Mutating a minibinder against a VanZ-like protein

A tryptophan stood out at one end of the binding site, next to a patch of small alanines, and from there a largely hydrophobic helical surface ran to a second cluster of aromatic residues. The target was a VanZ-like domain-containing protein from Katanobacteria. All structures and binding outcomes described here were computed by a predictive model, and none was measured.

Target sequence: MKTLSRWAPAIVICLIIFYSSARHGTAISQSYLWNYAANKAAHVFLYFLLCFTFYRGTKNVLSAIVLTVLYAMSDEFHQQFVPTRSGQLTDVLIDAVAAGTAGLILWTFYQDLPKKLKNWLNV

Starting binder sequence: LEEFLKGYFDLVGKVAVVHELSKHPSPEVLELRKKTFEETIKFAIITILFAVAVAVEEEAPHHNEEEAEEVIDFAEEIYEALQ

Modelled complex:
């Protein structure tokens, strides 16, 4: 039970990313390019969050980064089967940098995080 | 892409220095730590802005190029505000 609770947020974020990648996007605006931009921003932000959630599960910064990057690679592979999406190495690299930036915060600035966030991460 | 990655690796170096210096805290180290933490958070936002710019540039030839320019100009405004 405790192990499942530690990993539950990571599972949720992975499901959100997978579901978002399987759909043809979310209509936020009448403009195609503004919708495209908003979905891309959300996607990268989700990968930033995923690293934090993997840290909650693993309690190890390096493991959190590695798992996040591996998920990004699998997500790009999956996108090759979505008619309106294409996978690109550049997307994996950007997602990896987002994960790495989260990892830098966890590695060096953990003590500077809000107390509520630290309590949540240290389950 | 090359400039983005260079910016990231420069940040990694700064964070590594702060990590090592934090083992022997001083008022100067605490100030550097705070500044570097802010830079790290700003870089997370810059990563999102870069991703949007790259994605829109790739889609612009297939759609309205004026609209793509609007999106990129907005991203640049946010980038400048962070500086």
């Amino acid at each position: 039970m405790k192990t499942l609770s530690r990993w539950a947020p990571a599972i949720v974020i992975c499901l959100i990313i997978f579901y978002s990648s399987a759909r043809h996007g979310t209509a936020i605006s009448q403009s195609y390019l503004w919708n495209y931009a908003a979905n891309k921003a959300a996607h990268v932000f989700l990968y930033f969050l995923l690293c934090f959630t993997f840290y909650r599960g693993t309690k190890n910064v390096l493991s959190a980064i590695v798992l996040t990057v591996l998920y990004a690679m699998s997500d790009e592979f999956h996108q090759q089967f979505v008619p309106t999406r294409s996978g690109q190495l550049t997307d994996v690299l950007i997602d990896a940098v987002a994960a790495g930036t989260a990892g830098l915060i966890l590695w060096t600035f953990y003590q500077d995080l809000p107390k509520k966030l630290k309590n949540w991460l240290n389950v | 892409l090359e400039e983005f990655l260079k910016g990231y690796f420069d940040l990694v170096g700064k964070v590594a220095v702060v990590h090592e210096l934090s083992k022997h805290p001083s008022p100067e180290v605490l100030e550097l730590r705070k500044k570097t933490f802010e830079e790290t958070i700003k870089f997370a936002i810059i990563t999102i802005l870069f991703a949007v710019a790259v994605a829109v540039e790739e889609e612009a030839p297939h759609h309205n190029e004026e609209e793509a320019e609007e999106v990129i100009d907005f991203a640049e405004e946010i980038y400048e505000a962070l500086q």

The binder had 83 residues in three helices. Helix 1 lay along the target from Val97 to Phe109, helix 2 ran the length of the site, and helix 3 covered target Leu33 and the tryptophan, Trp34. A script chose the mutations, making each candidate from the best design so far. Mutation labels always refer to the binder.

The first candidate combined V18R in helix 1, where valine touched target Phe109, with V52L in helix 2, where valine rested on target Ala37 and Ala41. The model judged it less likely to bind, and it was dropped. Both new residues kept those partners, and Arg18 added a hydrogen bond to the target's Thr108 backbone. Contacts shifted elsewhere along helix 2, perhaps because leucine was too bulky for the alanine patch.

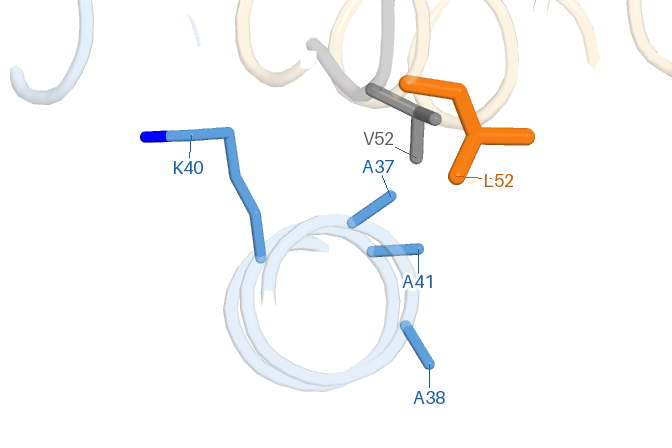
V52L near target Ala37, Ala38, Lys40 and Ala41, with the old side chain gray, the new one orange and target residues blue. These views use one predicted model apiece and draw its polar contacts as dashes; some don't hold up in repeat predictions, and the text doesn't count them.

A68W and E70F put aromatic rings on helix 3, where alanine had grazed target Leu33 and glutamate target Trp34. Predicted binding became less likely than for the starting design. Binder Trp68 settled against Leu33, but binder Phe74 came off Trp34, so the added bulk may have disturbed an existing fit.

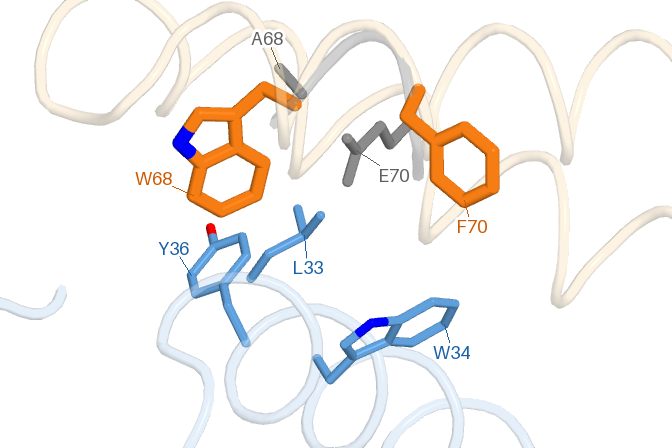
A68W and E70F beside target Leu33, Trp34 and Tyr36.

Next came F4Y, V56I, E70L and F74R. On the target, the old residues had respectively touched Val97, rested on Ala37, brushed Trp34 and lain against Trp34. This candidate was less likely to bind than the start, by the model. Binder Tyr4 kept its partner and Ile56 also reached target Leu33, but Arg74 made no lasting contact. Losing hydrophobic cover on the tryptophan was one plausible cost.

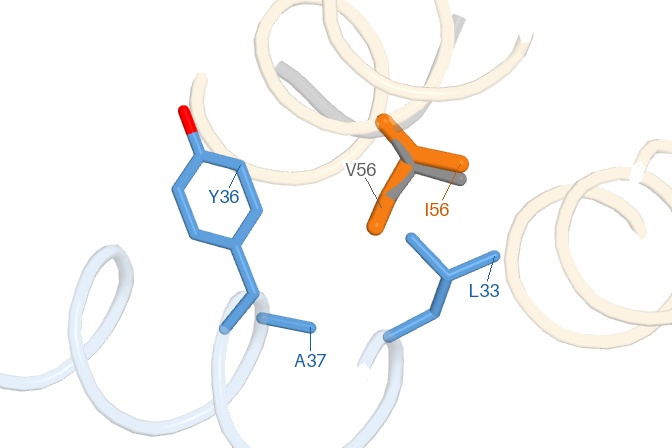
V56I with target Leu33, Tyr36 and Ala37.

Y8H and H19I altered helix 1. Tyrosine had lain over target Val97 and Gly100, while histidine had touched target Trp107 and hydrogen-bonded to Thr108. The model rated the pair less likely to bind, so the start stood. Binder His8 reached only Val97, Ile19 lost the hydrogen bond, and Val15 and Ala16 left target Trp107. The helix had apparently loosened at both sites.

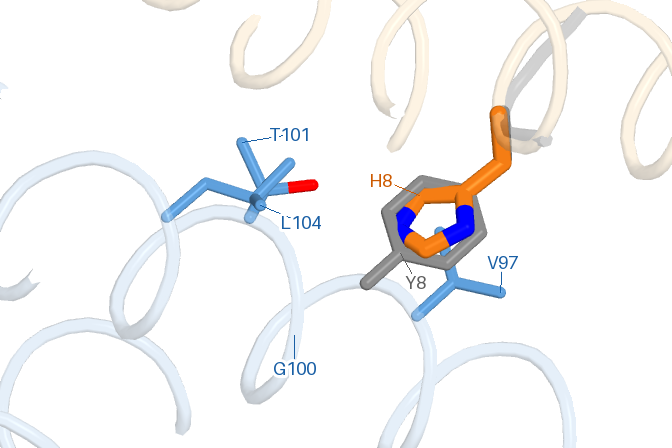
Y8H facing target Val97, Gly100, Thr101 and Leu104.

A55S and E59Q were conservative changes in helix 2, where alanine met target Tyr36 and Lys40, and glutamate met Tyr36. The modelled chance of binding hardly moved, and neither was kept. The contacts were unchanged, suggesting that a small hydroxyl fitted at binder position 55 and that the charge at 59 was dispensable.

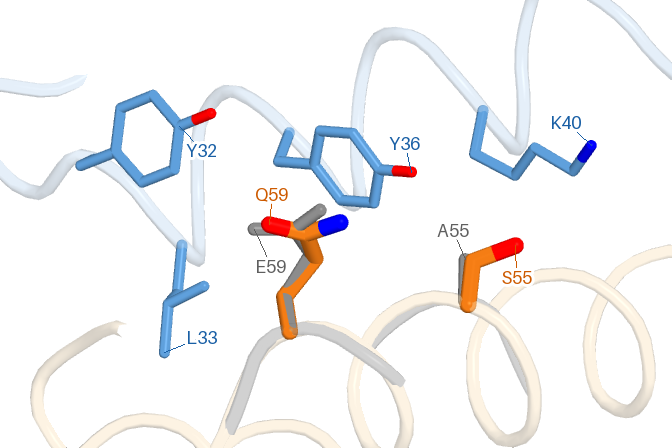
A55S and E59Q among target Tyr32, Leu33, Tyr36 and Lys40.

L1N replaced the N-terminal leucine, which skimmed target Leu93, and A75V replaced a helix 3 alanine with no steady target contact. By the model this candidate was more likely to bind, and it became the best design so far. Binder Asn1 grazed target Thr90, Val75 stayed off the interface, and binder Leu5 now met target Leu93. These modest changes did not clearly explain the gain.

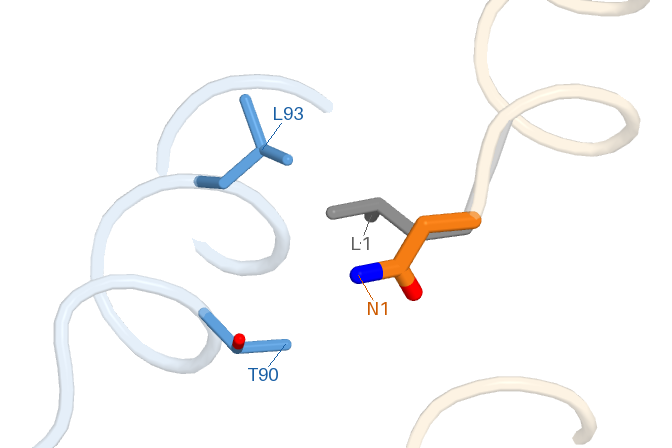
L1N near target Thr90 and Leu93.

V12L and T40M lengthened side chains in helices 1 and 2 that had touched target Leu104 and Ile105, respectively. Binding was predicted to be less likely, and both were discarded. Leu12 kept its partner and Met40 spread across target Thr101, Leu104 and Ile105, but binder Leu11, Ala16 and Phe37 each lost contact with a partner. The larger residues may have wedged the surfaces apart.

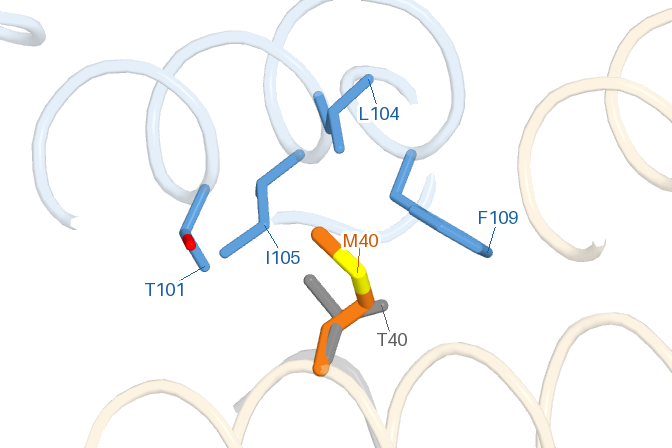
T40M against target Thr101, Leu104, Ile105 and Phe109.

L5V and L11V shortened helix 1 leucines that rested on target Leu93 and Leu104. The candidate was about as likely to bind in the model and was not adopted. Both valines only brushed those residues, and binder Val18 left target Phe109, so these contacts probably contributed little.

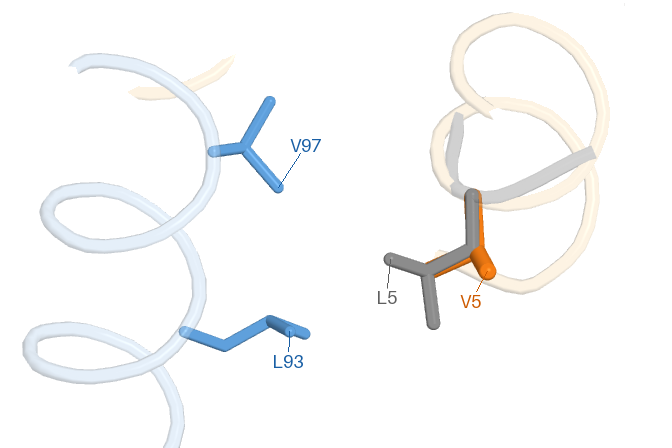
L5V beside target Leu93 and Val97.

In helix 2, V52E replaced the valine over target Ala37 and Ala41, and E58D shortened a glutamate hydrogen-bonded to target Gln88. The model found this less likely to bind, and it was set aside. Binder Glu52 stayed on the alanines, Asp58 lost the bond, and Val56 slipped off target Ala37. Placing a charge against methyl groups was probably costly, though the lost bond could also have mattered.

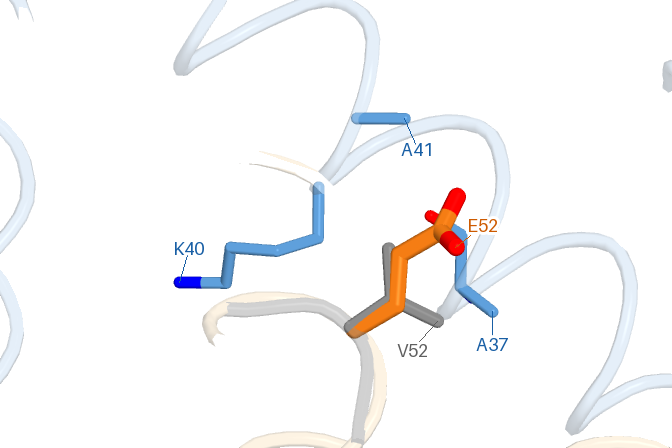
V52E over target Ala37, Lys40 and Ala41.

F37L, F43L, V52A and E59D all shrank helix 2 residues. Binder Phe37 had contacted target Ile105, Phe109 and Asp112, and binder Phe43 had skimmed target Val97 and Thr101. The valine had covered the alanine patch, and the glutamate had met target Tyr36. The result, less likely to bind by the model, was not kept. Leu37 held only target Phe109, and Leu43 and Ala52 scarcely reached the target, although Asp59 added target Leu33. Thinner hydrophobic packing seemed the likeliest cause.

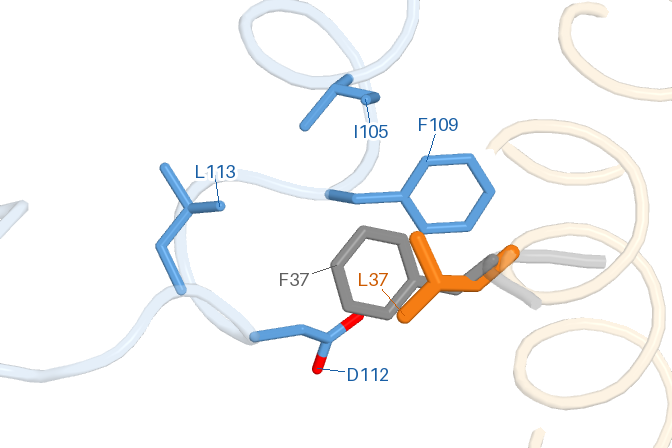
F37L with target Ile105, Phe109, Asp112 and Leu113.

F4H and F74L replaced phenylalanines lying on target Val97 and Trp34, in helices 1 and 3. The predicted likelihood of binding rose, and both were carried forward. His4 and Leu74 kept the same partners, while binder Leu5 left target Leu93. The contacts offered no explanation, though leucine appeared able to cover the tryptophan.

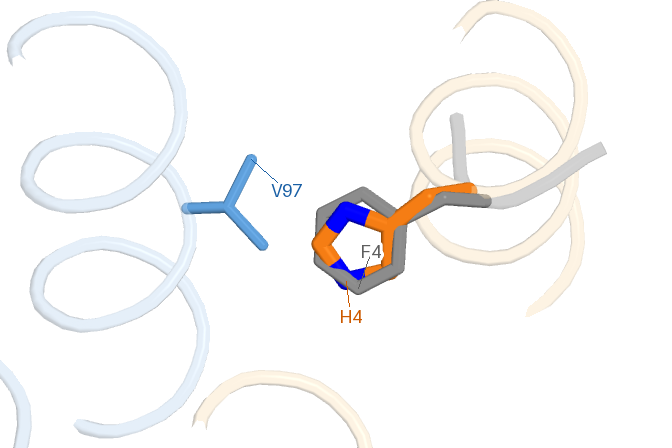
F4H next to target Val97.

H4M changed that new histidine on target Val97, and E70M changed a helix 3 glutamate that by now hydrogen-bonded to target Trp34. The model saw no real difference, and the best design so far stayed. Each methionine touched the same partner as before. The bond to Trp34 vanished, possibly offset by new ones from binder Asn1 to target Thr90 and from binder Tyr8 to the target's Gly100 backbone.

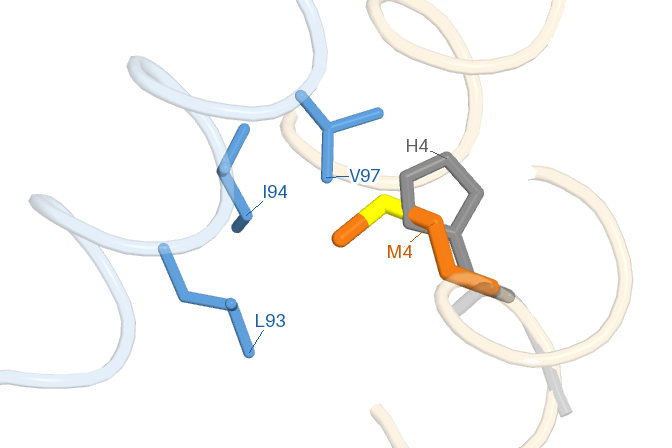
H4M near target Leu93, Ile94 and Val97.

H19R replaced the histidine at target Trp107 and Thr108, and T47D a helix 2 threonine on target Ala98. Binding was about equally likely by the model, so neither was retained. Arg19 kept both partners and hydrogen-bonded to the Trp107 backbone, while Asp47 lay against target Ile94 and Val97. Arginine seemed able to supply the same mix of packing and hydrogen bonding as histidine.

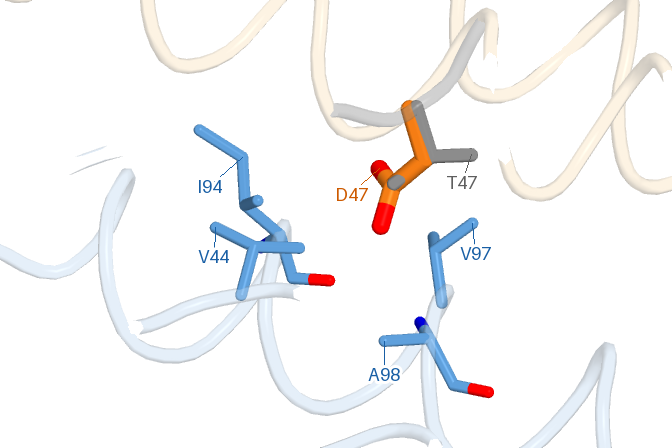
T47D among target Val44, Ile94, Val97 and Ala98.

F50Y added a hydroxyl to the helix 2 ring on target Ile94, and V71I enlarged the helix 3 valine on target Trp34. This pair came out more likely to bind in the model and became the best design so far. Tyr50 stayed on Ile94, Ile71 spanned target Leu33, Trp34 and Ala37, and binder Val56 also reached Leu33. Better filling of the space beside the tryptophan was a reasonable explanation, although neither mutation was tried alone.

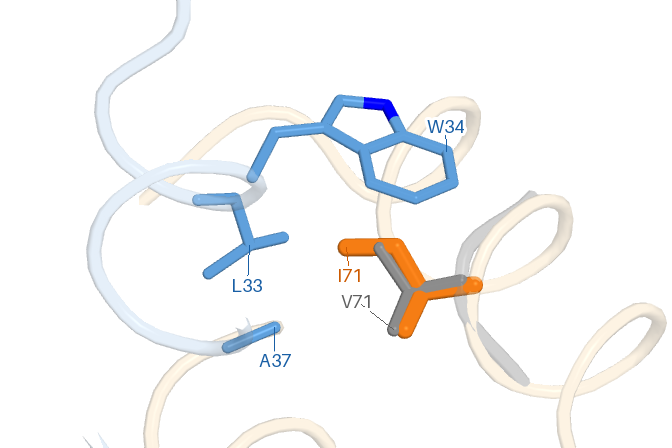
V71I against target Leu33, Trp34 and Ala37.

Y8F, D10E and H19R in helix 1 came with N64H in a loop. The tyrosine had covered target Val97 and Gly100, the aspartate had no steady partner, the histidine had met target Trp107 and Thr108, and the asparagine had grazed target Leu33. The prediction was essentially unchanged, and none was kept. Binder Phe8 preserved the packing, suggesting that the hydroxyl was unnecessary, and Arg19 again bonded to the target's Trp107 backbone.

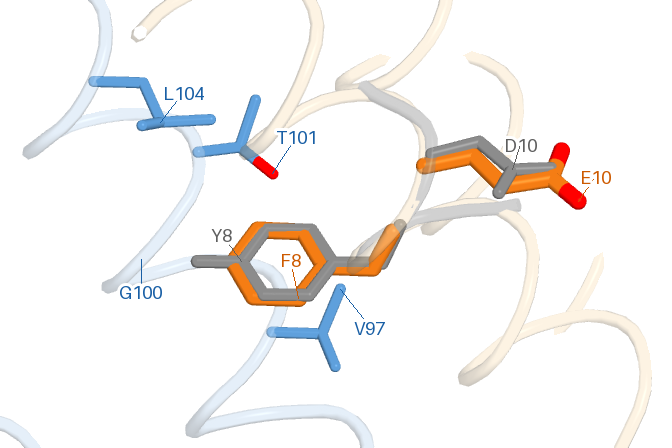
Y8F and D10E with target Val97, Gly100, Thr101 and Leu104.

V56Y and E59A lay late in helix 2, where valine touched target Leu33 and Ala37 and glutamate touched target Tyr36. The model made this candidate far less likely to bind, and it was rejected. Ala59 still met Tyr36, but Tyr56 found no stable contact, binder Val52 left target Ala37, and binder Glu58 came near the like-charged target Asp91. The ring probably did not fit where valine had, though the accompanying mutation could have contributed.

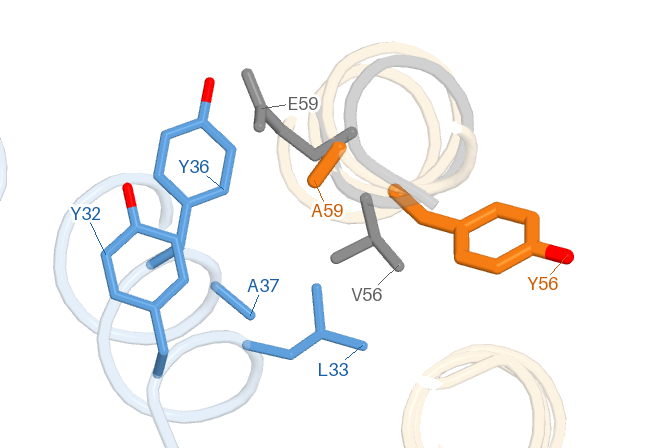
E59A and V56Y near target Tyr32, Leu33, Tyr36 and Ala37.

F43M and I48L changed the middle of helix 2. Phenylalanine had skimmed target Val97 and Thr101, and isoleucine had nestled among target Ala41, Val44 and Phe45. Computed binding was neither more nor less likely, and the pair was left behind. Met43 pressed on Thr101 while Leu48 kept only Ala41, so a gain may have balanced a loss.

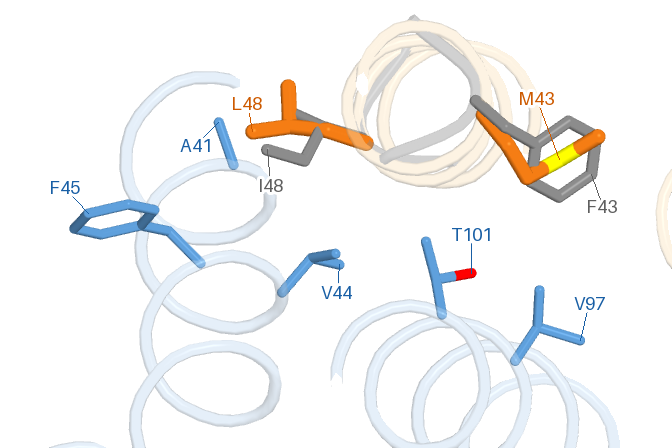
I48L and F43M with target Ala41, Val44, Phe45, Val97 and Thr101.

Another candidate carried A55I, E59Y, A68R and I71L. On the target, the old residues had respectively met Tyr36 and Lys40, touched Tyr36, grazed Leu33, and spanned Leu33, Trp34 and Ala37. It was less likely to bind than the best design so far, according to the model. The new side chains kept those partners, with Tyr59 adding Leu33, but binder Val52 and Val56 both lost target Ala37. Extra bulk nearby may have lifted the valines away.

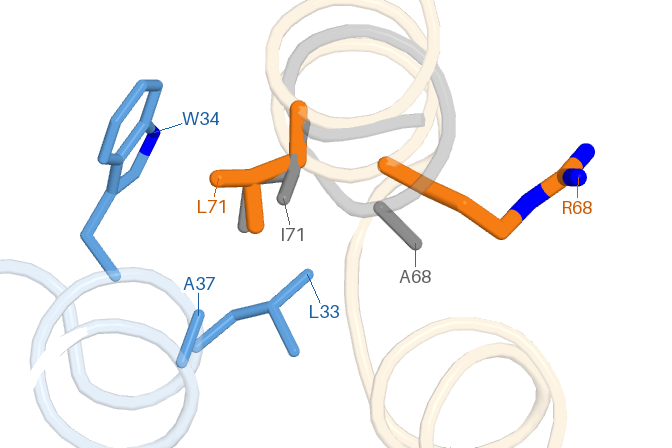
I71L and A68R beside target Leu33, Trp34 and Ala37.

G7Q and E57K changed residues with no steady target contact, A44E replaced a helix 2 alanine on target Phe48, and L74F restored phenylalanine where leucine touched target Trp34. The model rated this candidate more likely to bind, and all four were kept. Binder Glu44 and Phe74 held the same partners, and Gln7 and Lys57 stayed off the target. Binder Glu59 gained a hydrogen bond to target Tyr32, but that bond had appeared earlier in a candidate that brought no gain, so the cause remained unclear.

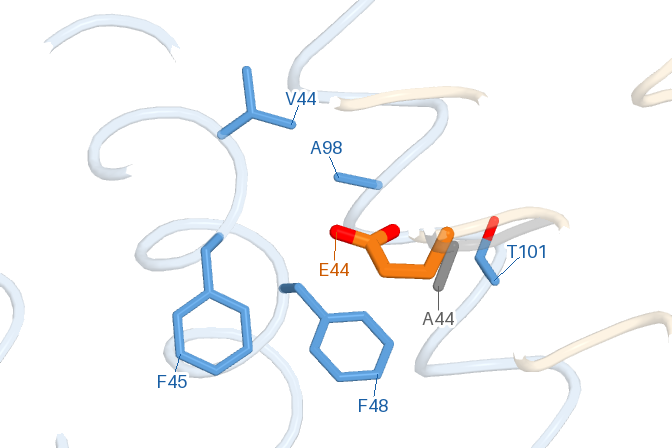
A44E among target Val44, Phe45, Phe48, Ala98 and Thr101.

That candidate was the best overall, differing from the start by L1N, F4H, G7Q, A44E, F50Y, E57K, V71I and A75V. By the model it was far more likely to bind than the starting design, and its interface was predicted with confidence.

Final binder sequence: NEEHLKQYFDLVGKVAVVHELSKHPSPEVLELRKKTFEETIKFEIITILYAVAVAVKEEAPHHNEEEAEEIIDFVEEIYEALQ

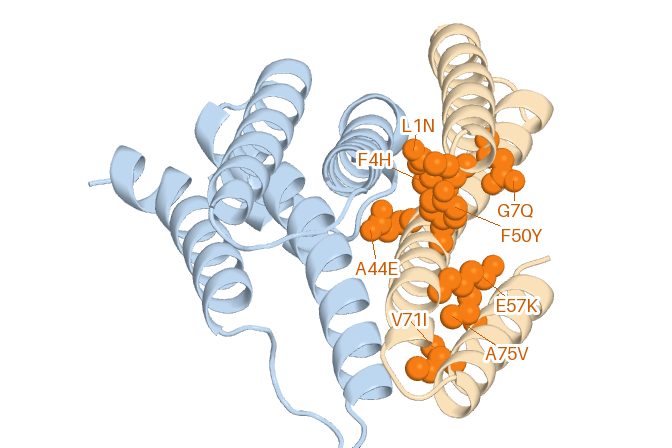
The whole final complex, with the target pale blue, the binder pale orange and side chains that differ from the start as orange spheres.

Because mutations always came in groups, the preferences at single positions were inferences. Around target Leu33 and Trp34, the predictions favored hydrophobic cover from binder Ile71 and either phenylalanine or leucine at 74. Over target Ala37 and Ala41 they favored valines at binder positions 52 and 56, with a small residue nearby at 55. Target Val97 and Gly100 suited tyrosine or phenylalanine at binder position 8, and target Trp107 and Thr108 suited a hydrogen-bonding histidine or arginine at 19. Binder Val15 and Phe37 provided hydrophobic packing around target Phe109, and binder Arg33 formed a salt bridge with target Asp112, though positions 15 and 33 were never varied.

The predictions tolerated polar residues at binder positions 1, 4, 44 and 47. They disfavored candidates that resized or charged position 52, added bulk at 12 and 40 or at 68, shrank 37, or put arginine at 74. Above all they disfavored tyrosine at 56 paired with alanine at 59, in keeping with a preference for compact hydrophobic side chains seated closely on the target's alanine patch.